Mutating a nanobody against a bacterial cysteine methyltransferase

The starting design was a 114-residue nanobody set against helices and adjoining loops of a bacterial cysteine methyltransferase. All structures and outcomes described here were computed rather than measured, and real binding may differ.

Target sequence: MKTEHHSTLHQRIFDLVEAIPAGKVATYGQIGAIVGGCSGRIVGFALASLRYTEDRQVPWQRVINRQGKISLTGPDAALQRALLEDEGVRFDTEGVIDLAEFGWKT

Starting nanobody: QVQLVETGGGLVQPGGSLRLSCTASGFRVSLKIMTWYRQAPGKQRELVAVITNKDNKTNYTDSVRGRFTISRDNTKNMVYLQMNSLKPEDTAVYYCNVGLSDSWGQGTQVTVSS

Predicted starting complex, target first:
Amino acid sequence: MKTEHHSTLHQRIFDLVEAIPAGKVATYGQIGAIVGGCSGRIVGFALASLRYTEDRQVPWQRVINRQGKISLTGPDAALQRALLEDEGVRFDTEGVIDLAEFGWKT
Amino acid sequence: QVQLVETGGGLVQPGGSLRLSCTASGFRVSLKIMTWYRQAPGKQRELVAVITNKDNKTNYTDSVRGRFTISRDNTKNMVYLQMNSLKPEDTAVYYCNVGLSDSWGQGTQVTVSS
């Protein structure tokens, strides 16, 4: 079992990501800043841990890097893009999401 | 442990149909985003179809839209890909997968030729 502090942090991250509306995105750094006490890298680790979590339905696809791009690669990146496009999010020819249009405003 | 077993592939003529099945173990398909991918010889694995976990929304790559249908049976813990109006360019090994999984099954071969 992870330390109490670490488990609590992951749960706060997941709660916040679940609040992102369909059709909007947030950056890893934005999530970390709102949660407090964690970096965008820690947000990334928490979201990656969803591979091992069978019960929680977190919309991890709505979190992207500060450049407006998907950080995942290969099949996972293709899946993330497909999910976001189904929600109405658009990518330019460089794979960039316009954060002014699609960025989550808290 | 996550395991995915694809079945239902075979040899069919152009215009034919096949139904692929994906048997999942180690997780509940109802709780996860489920996908089908395919890989033709010498090509990268490409996304074919997606079914979401909350509202069962489906999406498809353009080349199969209107011809293929993804579905799931939560009671049997299975995912399906109904493939109609098959074309030679659909020839590939087909794989199902789950969300951010790094586990892949053996896949099932689909061959469309006259």
């Amino acid at each position: 079992m992870k330390t109490e502090h670490h488990s609590t942090l992951h749960q706060r991250i997941f709660d916040l990501v679940e609040a992102i509306p369909a059709g909007k995105v947030a950056t890893y750094g934005q999530i970390g800043a709102i949660v407090g006490g964690c970096s965008g890298r820690i947000v990334g680790f928490a979201l990656a841990s969803l591979r091992y979590t069978e019960d929680r339905q977190v919309p991890w696809q709505r979190v992207i890097n500060r450049q407006g791009k998907i950080s995942l690669t290969g099949p996972d990146a293709a899946l993330q893009r497909a999910l976001l496009e189904d929600e109405g999010v658009r990518f330019d020819t460089e794979g960039v999401i316009d954060l002014a249009e699609f960025g989550w405003k808290t | 442990q996550v395991q995915l077993v694809e079945t239902g592939g075979g040899l069919v003529q152009p215009g034919g149909s096949l139904r692929l099945s994906c048997t999942a173990s180690g997780f509940r398909v109802s709780l996860k985003i489920m996908t089908w991918y395919r890989q033709a010889p010498g090509k990268q694995r490409e996304l074919v179809a997606v079914i979401t976990n909350k509202d069962n929304k489906t999406n498809y790559t353009d080349s199969v839209r209107g011809r293929f249908t993804i579905s799931r049976d939560n009671t049997k813990n299975m995912v399906y890909l109904q493939m109609n109006s098959l074309k030679p360019e659909d020839t590939a090994v087909y794989y199902c997968n789950v969300g951010l999984s790094d586990s892949w099954g053996q896949g099932t071969q689909v061959t469309v030729s006259s």

Residues are numbered sequentially along each chain, not by an antibody scheme, and every mutation is in the binder. Binder I33, T35 and V50 lay against the target's helical L79 and L83, while framework Y37, L47 and W104 covered target P75 and A78. In CDR3, L100 nestled among target R51, W60 and D76.

Trial 1 made G99→P in CDR3, where glycine had grazed target D76 and L79. The variant was predicted to bind much as before, so the starting design remained the reference, the best design so far. Proline rested against target W60 and L79, and binder L100 gained a backbone hydrogen bond to target D76, without evident benefit.

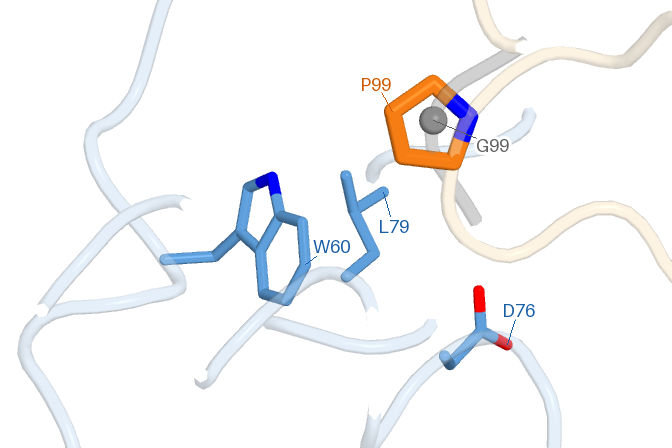
G99→P beside target W60, D76 and L79, with the old side chain gray, the new one orange and target residues blue. Only one of the repeated predictions is pictured each time, with dashes for its possible hydrogen bonds; the text follows the consensus of the predictions, so the two can differ.

Trial 2 combined L31→Y, K32→H and T35→E in CDR1. L31 had skimmed target E54, D55 and Q57, K32 had hydrogen-bonded to the backbone of target T53, and T35 had touched target L79. Relative to the reference, predicted binding was far worse, and the variant could not be placed reliably. A charged glutamate against leucine may have been costly, but no mutation was isolated.

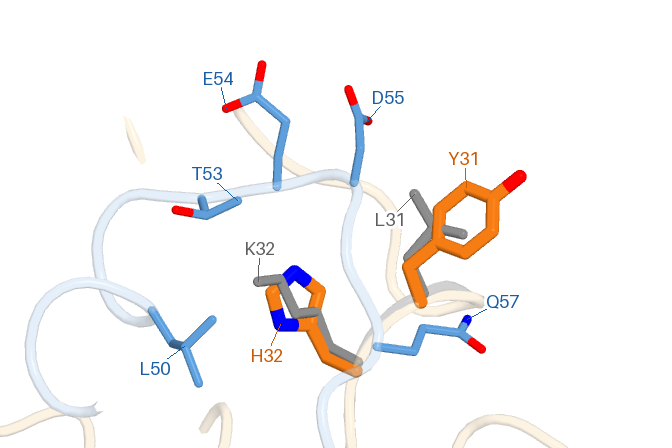
K32→H and L31→Y, overlaid on the reference pose near target L50, T53, E54, D55 and Q57.

Trial 3 made T52→Q in CDR2, where threonine had scarcely reached target L83. Modelled binding appeared enhanced, and this variant became the reference. Glutamine packed against target L83 and hydrogen-bonded to target D86. Its greater length probably let it cover the leucine while bringing an amide to the carboxylate.

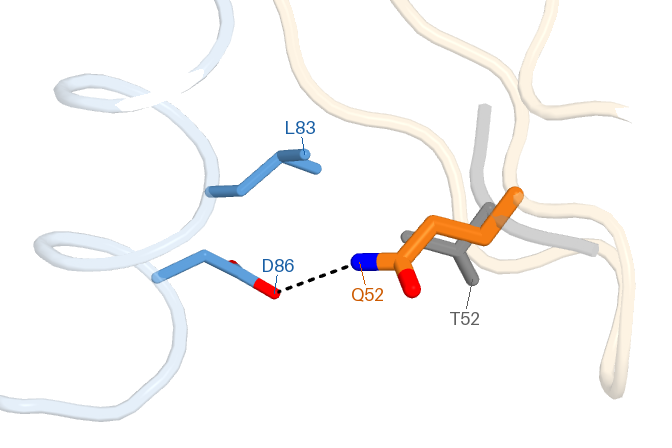
T52→Q with target L83 and D86.

Trial 4 made L100→M. Leucine had lain against target R51 and W60, its backbone hydrogen-bonding to target R51 and D76. The computed result was a loss relative to the reference. Methionine kept those bonds and touched target A48, W60 and L72, but no longer packed against R51. Its flexible chain may have fitted less snugly.

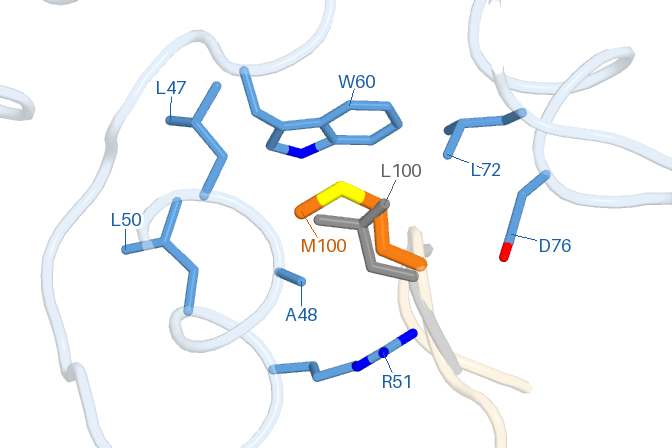
L100→M among target A48, R51, W60, L72 and D76.

Trial 5 made L31→K, at the fringe of target E54, D55 and Q57. The prediction was essentially no change from the reference. Lysine leaned on target D55 without forming a salt bridge, which perhaps explains why the complementary charge added little.

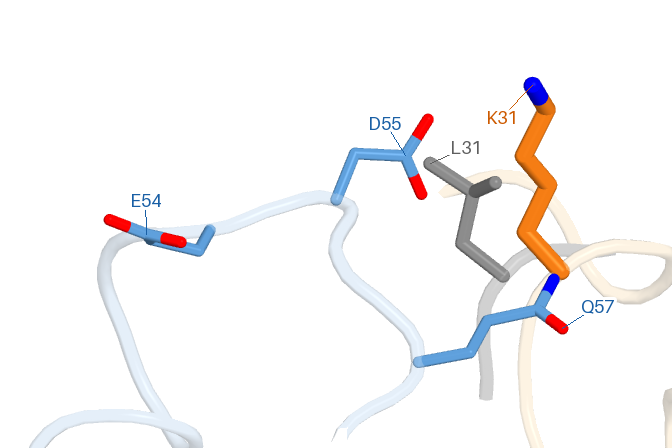
L31→K near target E54, D55 and Q57.

Trial 6 combined L31→D, K32→L and N53→D. L31 had bordered target E54 and D55, K32 had hydrogen-bonded to the backbone of target L50 and T53, and N53 had rested on target Q57. With these in the sequence, expected affinity was far lower, and no dependable binding arrangement emerged. Adding two acids and removing a lysine near an acidic loop plausibly caused repulsion.

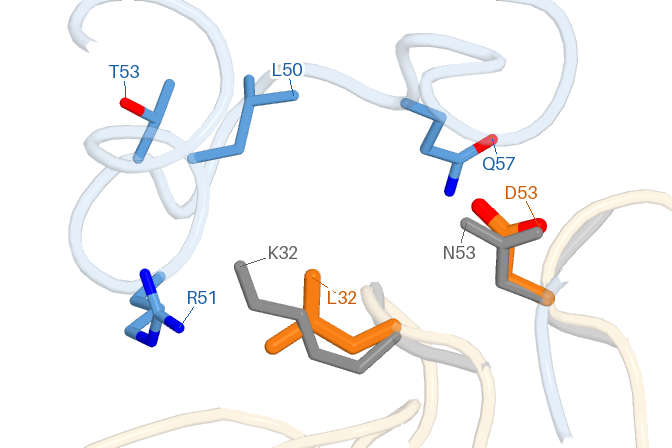
K32→L and N53→D, overlaid on the reference pose near target L50, R51, T53 and Q57.

Trial 7 made L100→V, shortening the side chain that met target R51 and W60. The binder was predicted to hold the target much less tightly. Valine touched target W60, L72 and D76, and binder R45 reached target P75, but the backbone hydrogen bonds and R51 packing disappeared. Branching so close to the backbone may have shifted the loop.

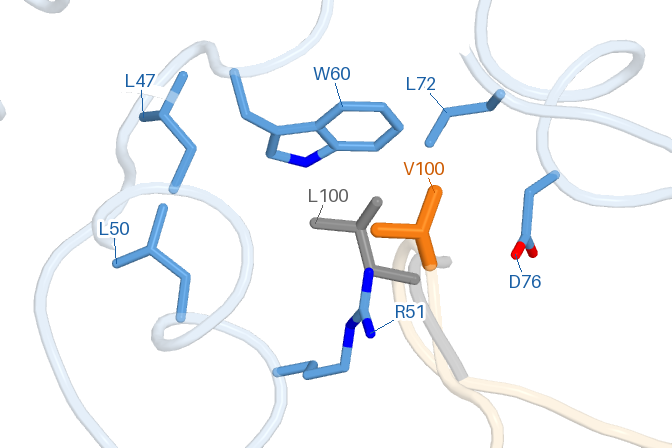
L100→V among target R51, W60, L72 and D76.

Trial 8 made S30→T in CDR1, where serine had brushed target Q57. Relative to the reference, predicted binding was about the same. Threonine made no persistent contact, suggesting that this position lay outside the working interface.

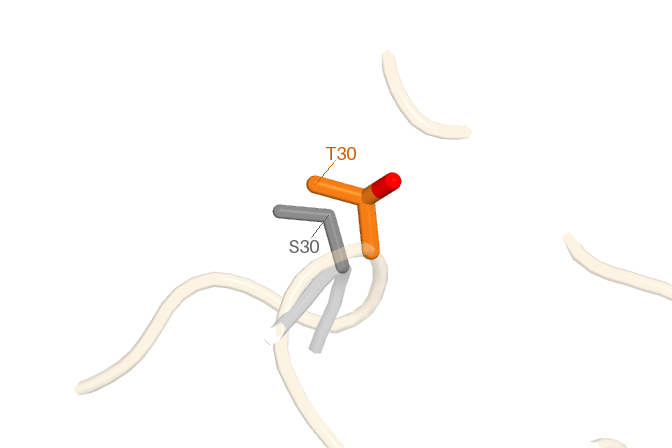
S30→T, with no target residue near enough to draw.

Trial 9 combined N53→Y, S101→T and D102→Y. N53 had lain against target Q57, S101 had grazed target R51 and D76, and D102 had just reached target R51. Modelled binding appeared unaffected. Y53 retained the Q57 contact, T101 hydrogen-bonded to target D76, Y102 packed against target R51 and bonded to its backbone, and binder K32 met target E54. These added contacts did not explain the level outcome.

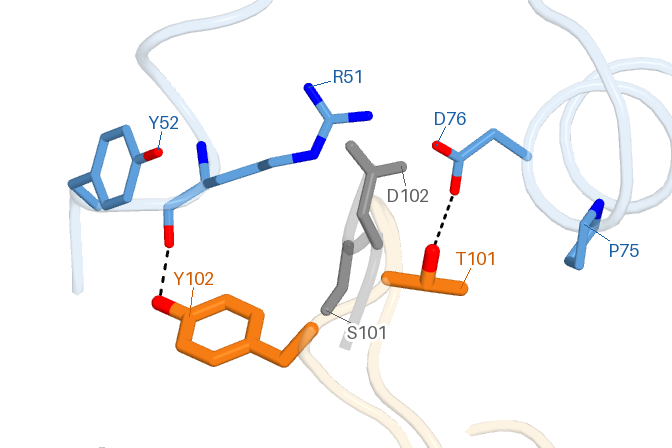
S101→T and D102→Y with target R51, Y52, P75 and D76.

Trial 10 made D102→G, removing a side chain in marginal contact with target R51. The computed result was parity with the reference. Glycine had no lasting contact, so the aspartate had probably contributed little.

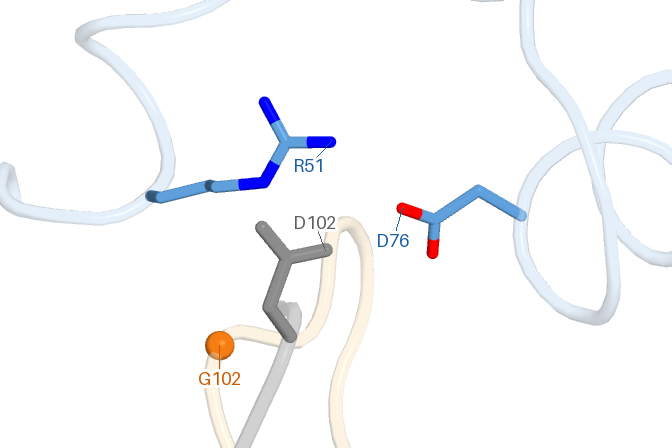
D102→G near target R51 and D76.

Trial 11 made K32→R, replacing the lysine that bonded to the backbone of target L50 and T53. The prediction was an improvement, and the reference now carried Q52 and R32. Arginine only brushed target L50, R51, T53 and E54, so the contacts did not account for the gain.

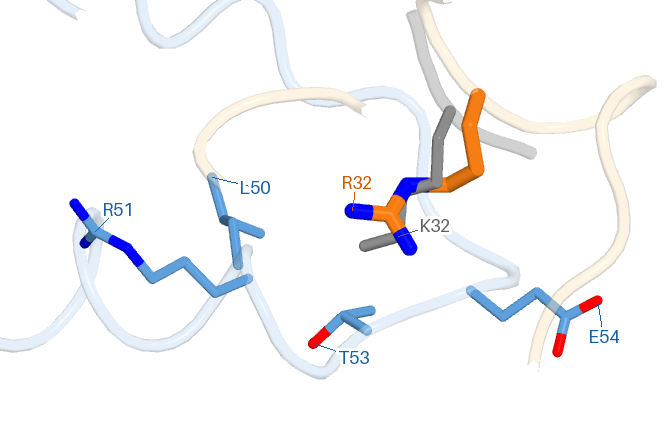
K32→R beside target L50, R51, T53 and E54.

Trial 12 made N59→R in CDR2, where asparagine had lightly touched target A82 and D86. With arginine in place, expected affinity was about unchanged. It packed against target A82 and formed a salt bridge with target E85. Binder D102 gained a hydrogen bond to target Y52, while binder L100 lost its backbone bond to target R51, so gains and losses may have cancelled.

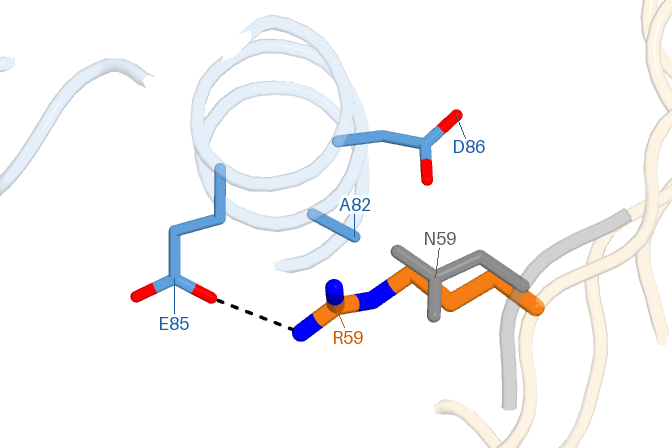
N59→R with target A82, E85 and D86.

Trial 13 made G99→T, at the glycine bordering target D76 and L79. The binder was predicted to hold the target less tightly. Threonine met target W60 and L79, but binder L100 lost its packing against target D76. Since proline had been tolerated, the trouble was probably threonine's branched shape or polar hydroxyl more than size alone.

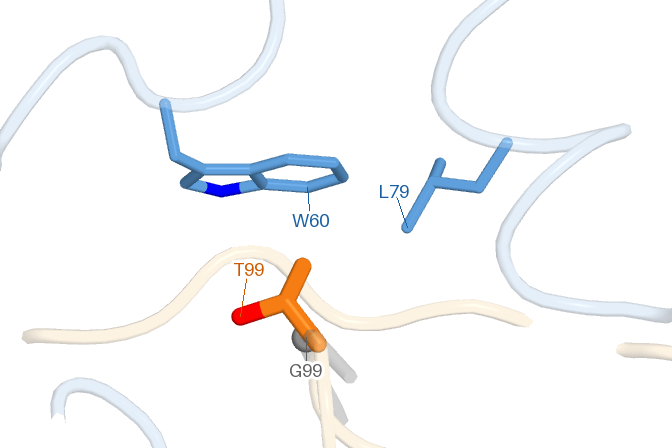
G99→T beside target W60 and L79.

Trial 14 made N53→K, where asparagine had rested on target Q57. Relative to the reference, predicted binding was worse. Lysine kept that contact, but neighbouring binder Q52 lost its packing against target L83, suggesting an indirect cost within CDR2.

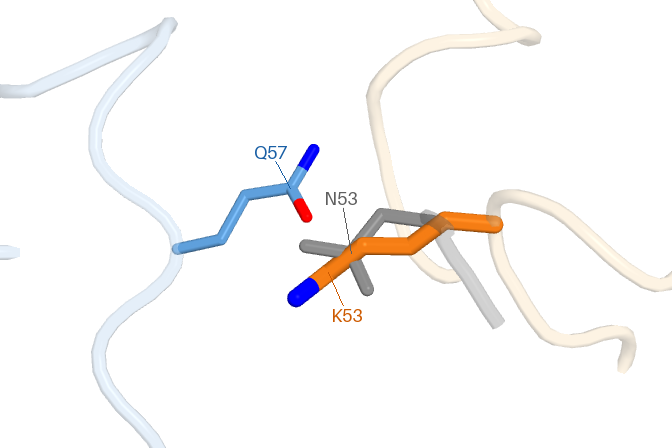
N53→K with target Q57.

Trial 15 combined F27→W, V50→G and L100→D. F27 had skimmed target E54, V50 had covered target L79, and L100 had sat among target R51, W60 and D76. Modelled binding appeared greatly diminished, and the binder's placement became uncertain. Stripping away one hydrophobic contact and putting a charge into another were likely causes, though their shares could not be separated.

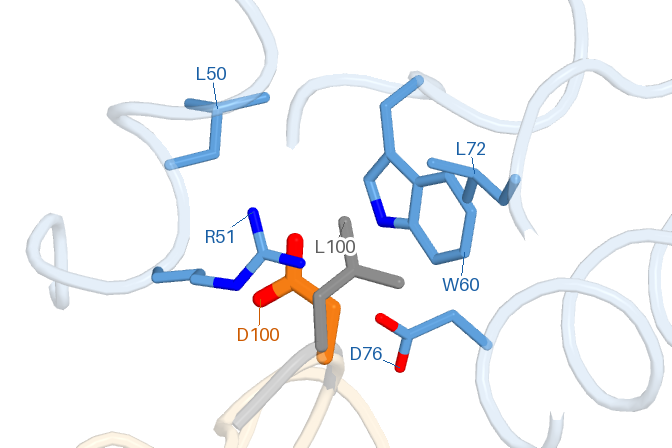
L100→D, overlaid on the reference pose among target L50, R51, W60, L72 and D76.

Trial 16 made N59→F, again replacing the asparagine loosely adjoining target A82 and D86. The computed result was parity with the reference. Phenylalanine lay against target A82, whose small side chain perhaps offered too little surface to matter.

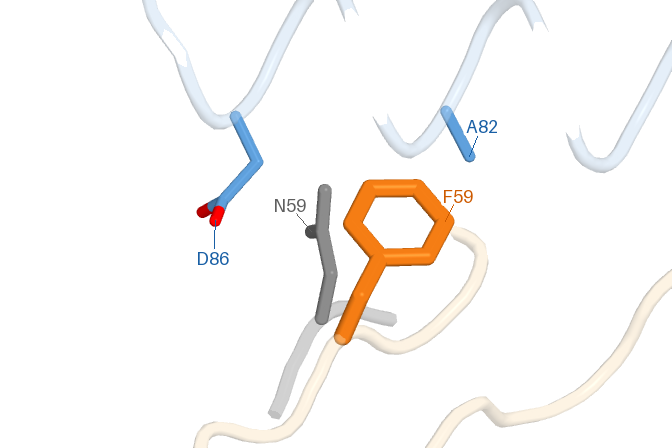
N59→F near target A82 and D86.

Trial 17 combined S30→K, K57→R and G99→A. S30 had lacked a stable contact in the reference, K57 in CDR2 had just reached target D86, and G99 had grazed target D76 and L79. The prediction was an improvement, and all three mutations were kept. R57 formed a salt bridge with target D86, A99 lightly touched target W60, D76 and L79, and K30 stayed free. Binder L100 also regained its backbone bond to target D76. The salt bridge and a steadier CDR3 were plausible contributors, but no single mutation could be credited.

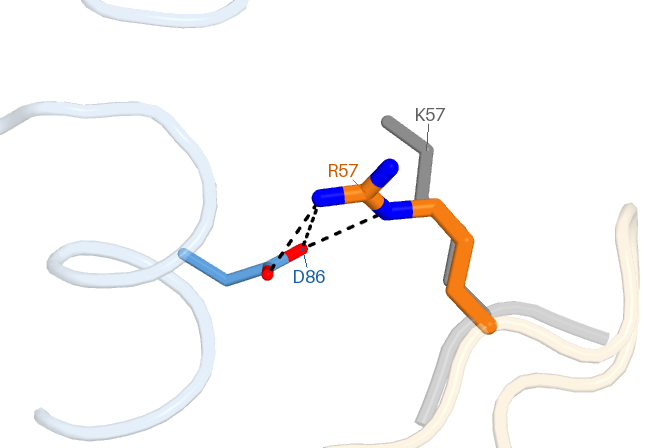
K57→R with target D86.

That variant was the best overall. It carried S30→K, K32→R, T52→Q, K57→R and G99→A, and was predicted to bind far better than the starting design, with a confidently modelled interface.

Final nanobody: QVQLVETGGGLVQPGGSLRLSCTASGFRVKLRIMTWYRQAPGKQRELVAVIQNKDNRTNYTDSVRGRFTISRDNTKNMVYLQMNSLKPEDTAVYYCNVALSDSWGQGTQVTVSS

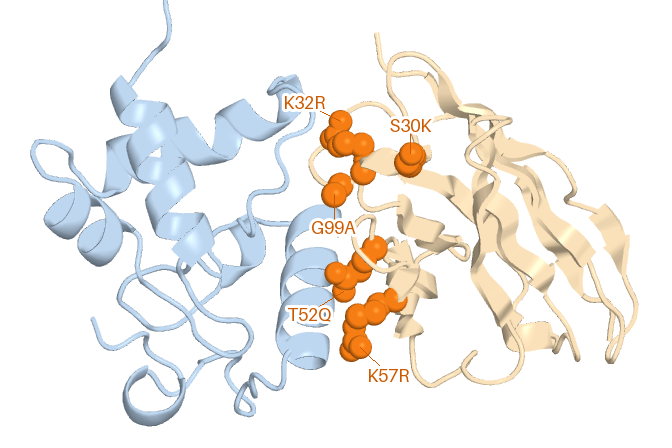
The final complex, with the target pale blue, the binder pale orange and side chains differing from the start as orange spheres.

For this target, the predictions favor a largely hydrophobic core with polar partners at its edge. Binder I33, T35 and V50 cover target L79 and L83, and binder Y37, L47 and W104 cover target P75 and A78, although none was mutated alone. At binder position 100, leucine suits the site around target R51, W60 and D76 better than methionine and far better than valine. Glutamine is favored at 52, where it reaches target L83 and D86, and arginine at 32, for reasons the contacts leave open. Arginine at 57 and alanine at 99 have support only as part of a combination.

The predictions disfavor threonine at binder position 99, lysine at 53, and combinations that put acids against the target's hydrophobic patches or acidic loop. Single mutations at binder positions 30, 31, 59 and 102 made little difference, even when they added a contact or a salt bridge.